Biochemist: The target is TAC, a phage tail assembly chaperone from Thermoactinomycetaceae, possibly just one domain: MANKQAGYVSIKLDKQRKFKYTFNALVELEDILGKGFGQMEGNFKMKDLRSIVWAGLIHESPDLTVEEAGDLIDQAESIEAVAKAATEAIEMTVGNKKK

The starting nanobody is: QVQLQESGGGLVQPGGSLRLSCAASGFIFEFYTFGWFRQAPGKEREFVAASSWAGGSTNYADSVKGRFTISTDNAKNTVYLQMNSLNSGDTAVYYCAAQMRLKLVYITLSTVDYWGQGTQVTVSS

In silico complex, binder last:
Amino acid sequence: MANKQAGYVSIKLDKQRKFKYTFNALVELEDILGKGFGQMEGNFKMKDLRSIVWAGLIHESPDLTVEEAGDLIDQAESIEAVAKAATEAIEMTVGNKKK
Amino acid sequence: QVQLQESGGGLVQPGGSLRLSCAASGFIFEFYTFGWFRQAPGKEREFVAASSWAGGSTNYADSVKGRFTISTDNAKNTVYLQMNSLNSGDTAVYYCAAQMRLKLVYITLSTVDYWGQGTQVTVSS
Repeated sequence: MANKQAGYVSIKLDKQRKFKYTFNALVELEDILGKGFGQMEGNFKMKDLRSIVWAGLIHESPDLTVEEAGDLIDQAESIEAVAKAATEAIEMTVGNKKK
Repeated sequence: QVQLQESGGGLVQPGGSLRLSCAASGFIFEFYTFGWFRQAPGKEREFVAASSWAGGSTNYADSVKGRFTISTDNAKNTVYLQMNSLNSGDTAVYYCAAQMRLKLVYITLSTVDYWGQGTQVTVSS
């Protein structure tokens, strides 16, 4: 699943796709969520998962909509697999920063 | 590479207090639920406490409510368990646990994604 050399995590959706969270993708995600990662409160919701999946795919699919990302989640083996791949890919990019 | 490492276990008298720490390196805290489980000799590992990211809602096993407090310090990447009014029933190995919140399930023994090595707490009369 993960490819540390290339900085992405592979996930089977409609086909084998790659989650990769570029800096620009994270900026787009913050705009959609209306807050930064360090400001997330409460439990994640399904719409958050959909937005996070969308952000991880736009590096290869710049025209993908958030709704289409939801359709791709429907084709995954499980929500758990998608969540794991997305979390791992985010961790490769952002990491845990304490400066 | 994520890692959980517990510390702070030891020998304590009944009625005493102890604070466990869990160093949670490499985690982006907002994506995880952190918790504590424990396993007494001859018993299955059981849930003790869980906290959502940033100190949101907390859950406790009935046997520890009012006596134990879970907390986090995101600046230090550390999860704590303050244990007060300890009794012999609290003797166990305590494990730090982390679970991906994006999985959209409650933290349980079977859903935990990462475990620490455990730290022994012994309450002796």

Where is the site?

Structural biologist: It spans the target's loop around Phe44 and helical residues including Leu49, Ala83, Thr87 and Glu91. Numbering is sequential along each chain, not by antibody convention. Every structure and effect on binding here comes from computation rather than experiment. Each trial is compared with the template, the best design so far.

Biochemist: What do the nanobody substitutions Gly26→Ser, Phe27→Tyr, Tyr32→Pro and Leu102→Thr do?

Structural biologist: They are expected to hurt greatly, and no reliable pose emerges. Leu102 normally nestles against target Phe44, Leu49, Ile52 and Ala83, a hydrophobic patch that probably suits polar threonine poorly. Proline also lacks Tyr32's hydrogen-bonding side chain.

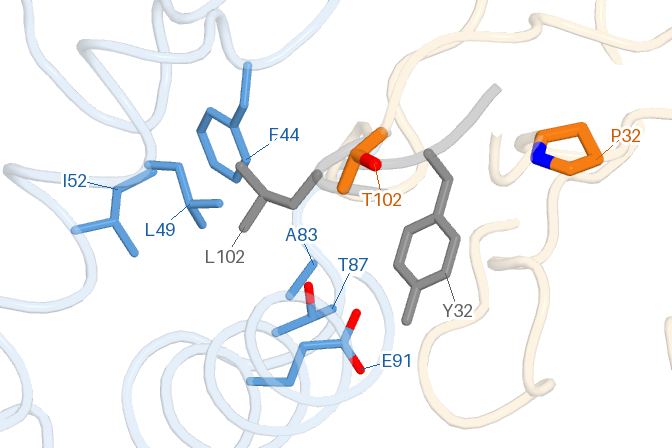
Leu102→Thr and Tyr32→Pro, old side chains gray and new orange, with target Phe44, Leu49 and Glu91 in blue. In every panel, a dashed line is a polar contact in that particular model; a bond that most other predictions lack is treated as absent in the text.

Biochemist: And Ile28→Asn, Phe31→Tyr, Met100→Tyr and Leu104→Phe?

Structural biologist: This set is expected to hurt badly, leaving the pose uncertain. Asparagine may forfeit Ile28's packing against target Val94, while the other three add bulk at existing contacts.

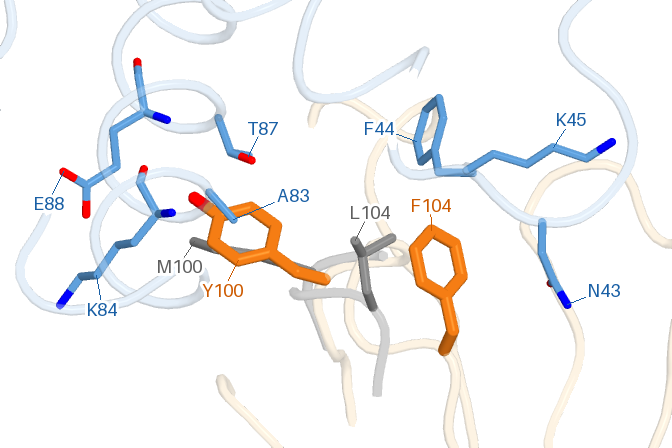
Leu104→Phe and Met100→Tyr, overlaid on the template pose, with target Phe44, Lys84 and Thr87.

Biochemist: What about Glu30→Gly, Arg101→Ser and Tyr106→Pro?

Structural biologist: They are expected to help greatly, and all enter the template. Glu30 only grazes the target, whereas Gly30 forms a backbone hydrogen bond with target Gly42, perhaps through glycine's flexibility. Ser101 keeps arginine's bond to that glycine and also packs against it. Position 106 makes no lasting contact either way.

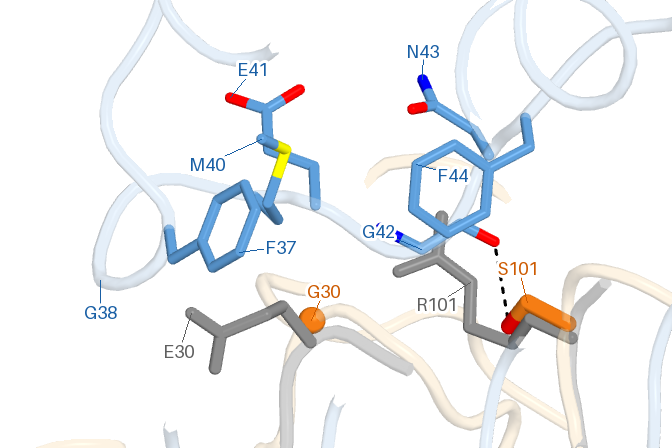
Glu30→Gly and Arg101→Ser with target Gly42 and Phe44.

Biochemist: Ile28→Met, Tyr32→Thr, Met100→Ile and Lys103→Tyr?

Structural biologist: Together they are expected to hurt severely. There is no dependable pose, but removing Lys103's salt bridge to target Glu80 and Tyr32's ring from target Thr87 could contribute.

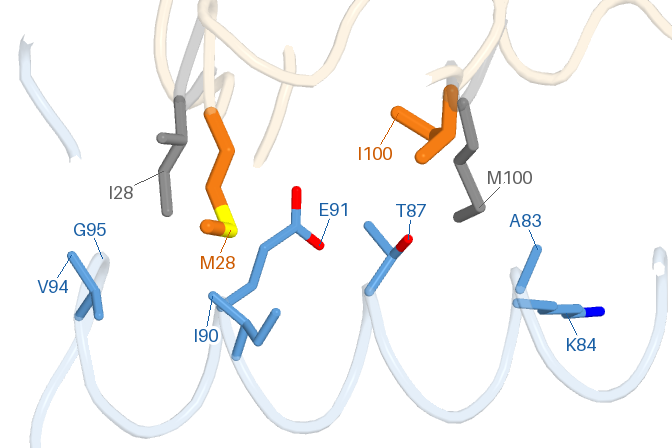
Ile28→Met and Met100→Ile, overlaid on the template pose, with target Thr87 and Val94.

Biochemist: How about Tyr32→Asn, Trp53→His and Lys103→Asn?

Structural biologist: These are also expected to hurt greatly, with placement unresolved. The short, neutral asparagines probably cannot reproduce the hydrogen bond to target Glu91 or the salt bridge to target Glu80.

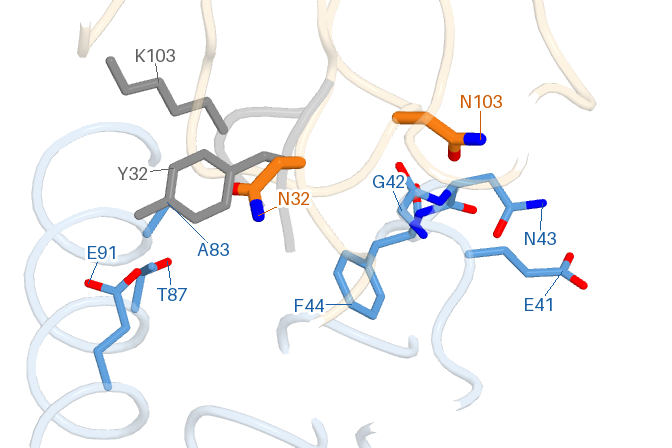
Lys103→Asn and Tyr32→Asn, overlaid on the template pose, with target Ala83 and Glu91.

Biochemist: Phe31→Leu, Met100→Asp, Ser101→Arg and Ile107→Leu?

Structural biologist: That combination is expected to hurt badly and gives no trustworthy pose. Met100 lies against target Lys84 and Thr87, where partly burying aspartate may be costly despite the nearby positive charge.

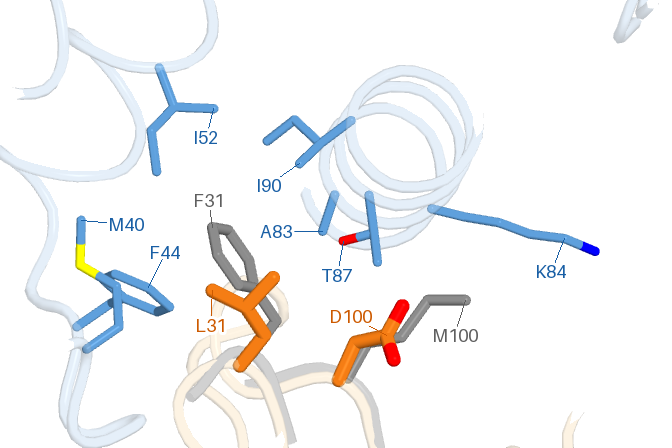
Phe31→Leu and Met100→Asp, overlaid on the template pose, with target Phe44, Lys84 and Thr87.

Biochemist: What happens with Gly30→Met, Trp53→Leu and Ser101→Thr?

Structural biologist: They are expected to hurt substantially. Met30 gains packing against target Phe37 and Met40, but positions 30 and 101 both lose their hydrogen bonds to target Gly42. The added hydrophobic contact apparently does not compensate.

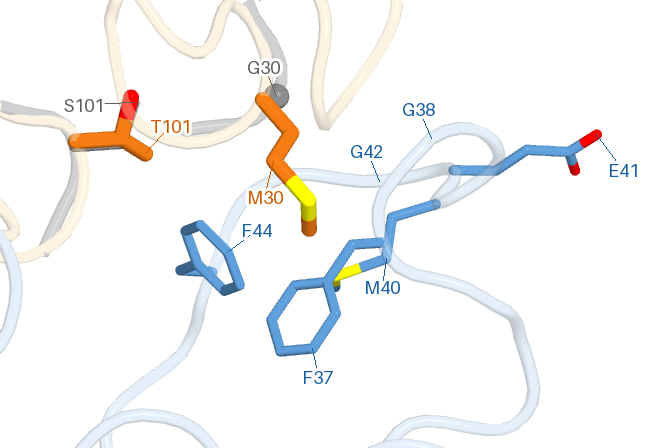
Gly30→Met and Ser101→Thr with target Phe37, Met40 and Gly42.

Biochemist: Gly30→Glu, Trp53→Ala, Met100→Asn and Ser101→Arg?

Structural biologist: This group is expected to hurt greatly, and its pose is unclear. It reverses two adopted substitutions at the target's loop and puts a polar amide where methionine meets the helix; either could matter.

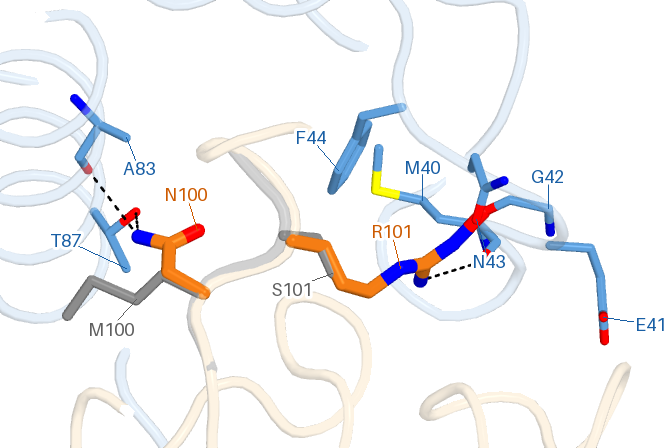
Ser101→Arg and Met100→Asn with target Gly42, Phe44 and Thr87.

Biochemist: And Phe31→Leu, Ser52→Asn, Trp53→Ala and Met100→Val?

Structural biologist: These are expected to help, and all join the template. Asn52, Ala53 and the unchanged Ala54 now hydrogen-bond to the backbone of target Glu41, perhaps because removing tryptophan lets CDR2 approach. Leu31 keeps target Phe44 and trades Ile90 for Thr87, while Val100 adds target Ala83. No single substitution can take the credit.

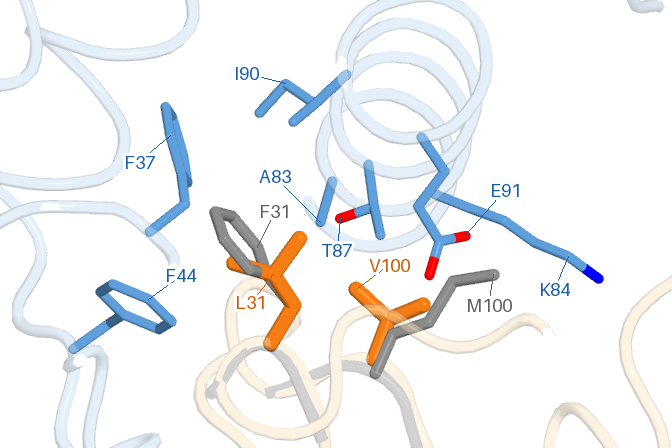
Phe31→Leu and Met100→Val with target Phe44, Ala83 and Thr87.

Biochemist: Ile28→Leu, Asn52→Trp, Lys103→Thr and Asp113→Thr?

Structural biologist: They are expected to hurt. Leu28 preserves isoleucine's contacts and Trp52 rests on target Asn43 and Phe44, but the bonds to target Glu41 and Gly42 disappear, as does Asp113's salt bridge to target Lys84.

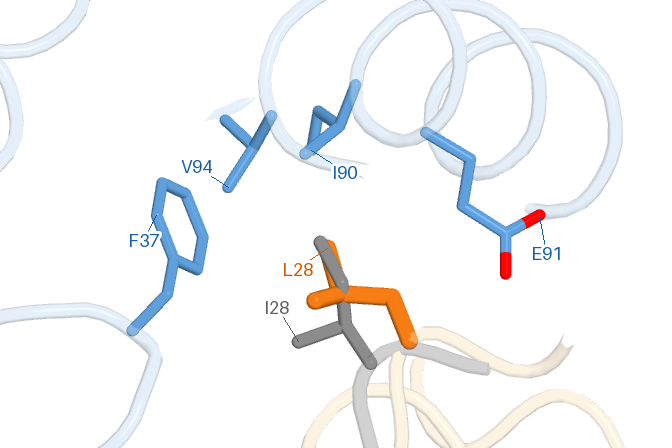
Ile28→Leu with target Glu91 and Val94.

Biochemist: What of Phe27→Leu, Leu31→Val, Tyr32→Phe and Leu104→Tyr?

Structural biologist: The set is expected to hurt severely, with no settled pose. Phenylalanine lacks the hydroxyl that probably links Tyr32 to target Glu91, and tyrosine may crowd Leu104's place beside target Met46 and Leu49.

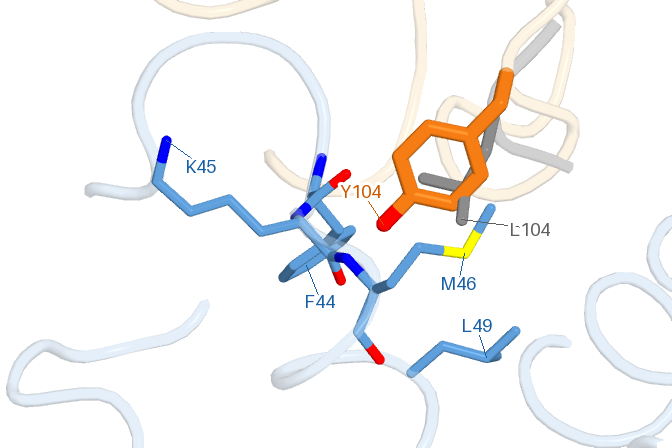
Leu104→Tyr with target Phe44, Met46 and Leu49.

Biochemist: Gly30→Lys, Tyr32→Met, Ala54→Glu and Leu104→Ile?

Structural biologist: These are expected to hurt greatly. The new contacts are uncertain, but Tyr32's ring is gone, and Glu54 could repel target Glu41, which alanine touches.

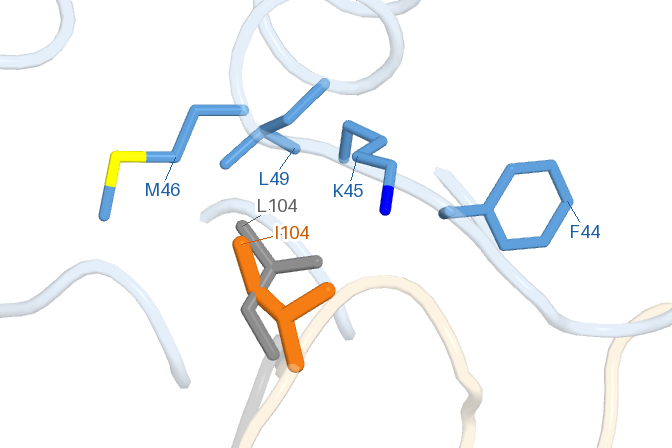
Leu104→Ile, overlaid on the template pose, with target Met46 and Leu49.

Biochemist: How do Gly26→Arg, Leu102→Asp, Leu104→Asp and Asp113→Trp fare?

Structural biologist: They are expected to hurt badly, and the nanobody cannot be placed reliably. Both leucines cover target Phe44 and Leu49, where carboxylates would probably shed water for little return. Tryptophan also cannot form Asp113's salt bridge.

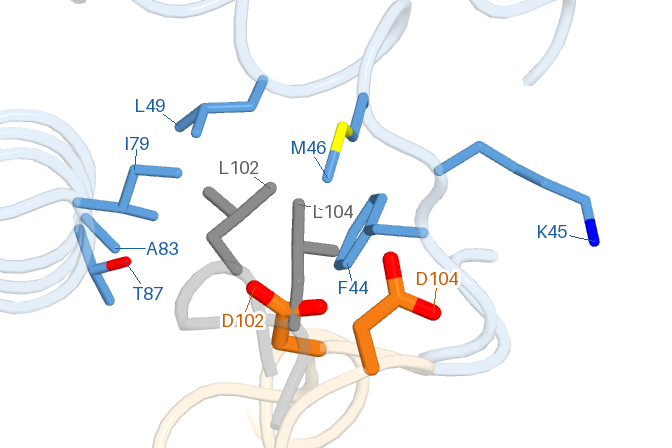
Leu102→Asp and Leu104→Asp, overlaid on the template pose, with target Phe44 and Leu49.

Biochemist: Phe27→Val, Leu31→Arg, Asn52→Gly and Ser101→Arg?

Structural biologist: This combination is expected to hurt greatly, without a credible pose. Arginine may be unwelcome where Leu31 meets target Phe44, and Gly52 has no side chain to offer target Glu41.

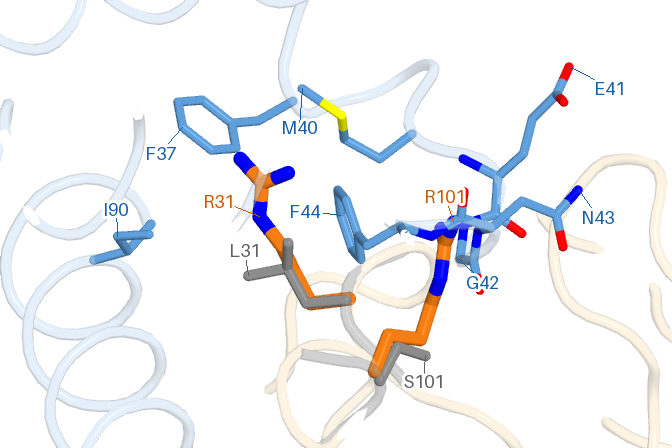
Leu31→Arg and Ser101→Arg, overlaid on the template pose, with target Gly42 and Phe44.

Biochemist: And Phe27→Met, Ala53→Ile and Ser101→Arg?

Structural biologist: They are expected to make little difference, so the template stays. CDR2's bonds to target Glu41 and Gly30's to target Gly42 vanish, while Arg101 gains one to that glycine. The contacts do not fully explain this tolerance.

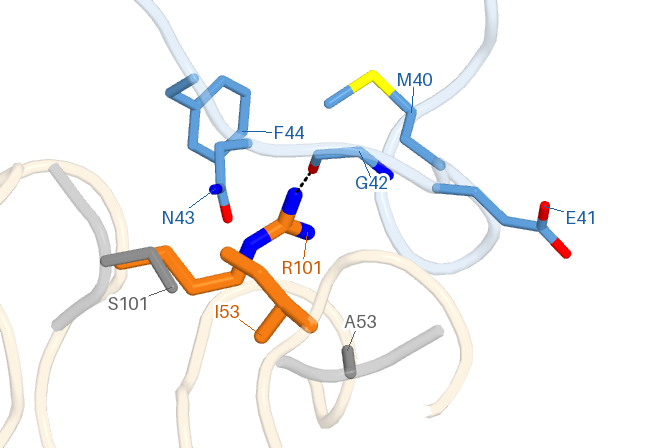
Ser101→Arg and Ala53→Ile with target Glu41, Gly42 and Phe44.

Biochemist: Leu31→Trp, Tyr32→Lys, Ser101→Thr and Asp113→Glu?

Structural biologist: Together they are expected to hurt severely, leaving the geometry in doubt. Tryptophan may be too large beside target Phe44, and lysine probably cannot mimic Tyr32's flat packing against target Thr87.

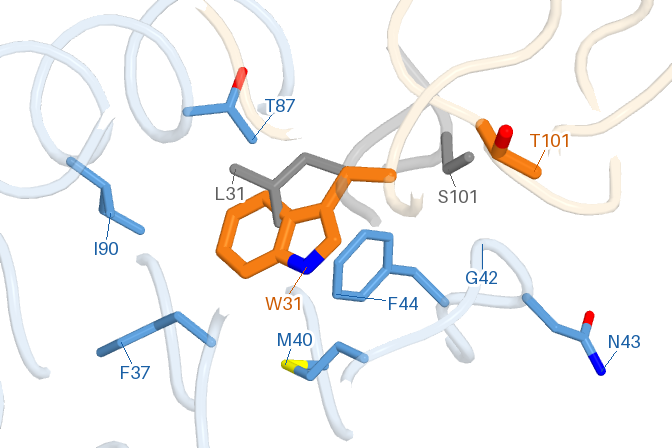
Leu31→Trp and Ser101→Thr with target Phe44 and Thr87.

Biochemist: What about Leu31→Tyr, Ala54→Tyr and Ser101→Thr?

Structural biologist: These are expected to hurt greatly. The nanobody shifts, with Tyr31 entering the target's hydrophobic patch and Tyr54 bonding to target Glu91. Those gains apparently fail to offset the lost bonds to target Glu41 and Gly42 and Tyr32's separation from target Thr87.

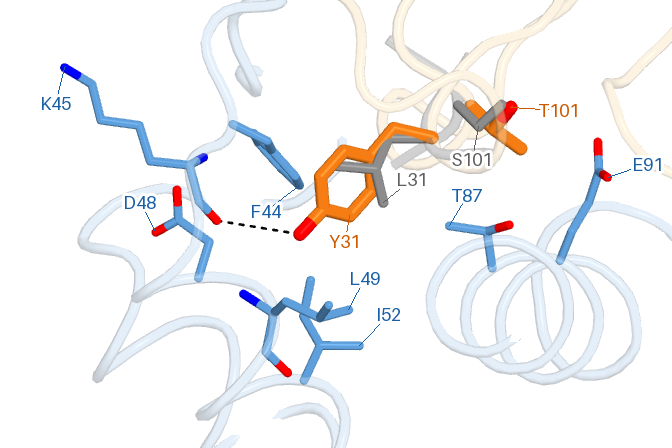
Leu31→Tyr and Ser101→Thr, the template overlaid on the new pose, with target Phe44, Leu49 and Glu91.

Biochemist: Phe27→Gly, Ala53→Ser, Ala54→Tyr and Ser101→Leu?

Structural biologist: This set is expected to hurt. The pose moves, positions 53 and 54 release target Glu41, and Leu101 finds no steady partner. Leu31 and Tyr32 also lose packing, suggesting that the disturbance spreads to CDR1.

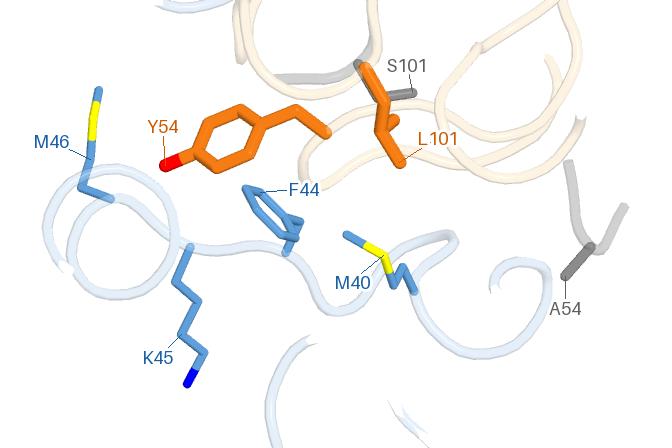
Ala54→Tyr and Ser101→Leu, the template overlaid on the new pose, with target Met40 and Phe44.

Biochemist: And Ile28→Lys, Ala54→Lys and Val100→Gln?

Structural biologist: They are expected to hurt badly, with no convincing pose. The original nonpolar residues touch target Val94, Glu41 and Ala83 respectively; longer polar side chains may fit poorly, even with target glutamates near both lysine positions.

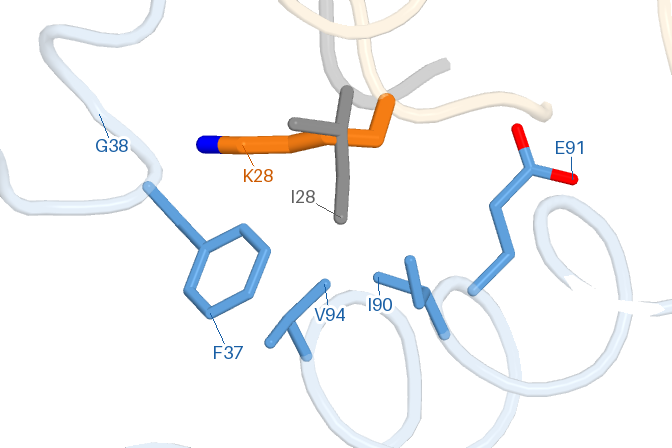
Ile28→Lys with target Glu91 and Val94.

Biochemist: Which design is best overall?

Structural biologist: The ninth trial's, carrying Glu30→Gly, Phe31→Leu, Ser52→Asn, Trp53→Ala, Met100→Val, Arg101→Ser and Tyr106→Pro. It is predicted to bind far better than the start, with moderate confidence in its interface: QVQLQESGGGLVQPGGSLRLSCAASGFIFGLYTFGWFRQAPGKEREFVAASNAAGGSTNYADSVKGRFTISTDNAKNTVYLQMNSLNSGDTAVYYCAAQVSLKLVPITLSTVDYWGQGTQVTVSS

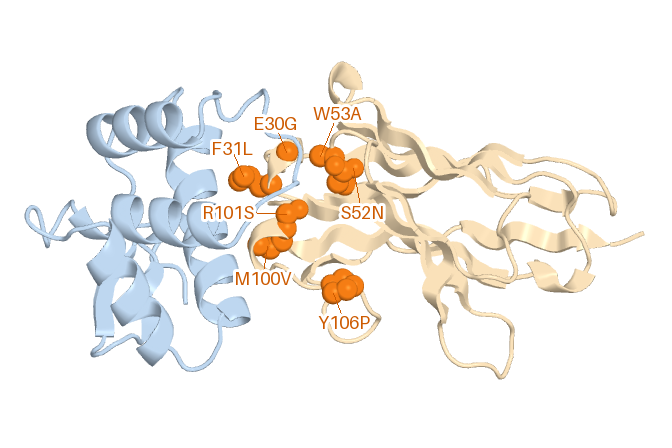
The final complex, target pale blue and nanobody pale orange, with substituted side chains as orange spheres.

Biochemist: What does this target want from a binder?

Structural biologist: The predictions favor leucines at nanobody positions 31, 102 and 104 around target Phe44. Along the helix, they favor nonpolar Ile28 and Val100, Tyr32 bonding to target Glu91, and Asp113 pairing with target Lys84. At the target's Glu41–Gly42 loop, compact Gly30, Asn52, Ala53 and Ala54 bond to the backbone beside Ser101, although one Arg101 variant does about as well without those bonds.

Because substitutions come in groups, individual preferences remain inferences. Still, the predictions argue against replacing Tyr32, Leu102 or Leu104, putting polar or charged side chains at 28 or 100, and enlarging Gly30 or Ala54.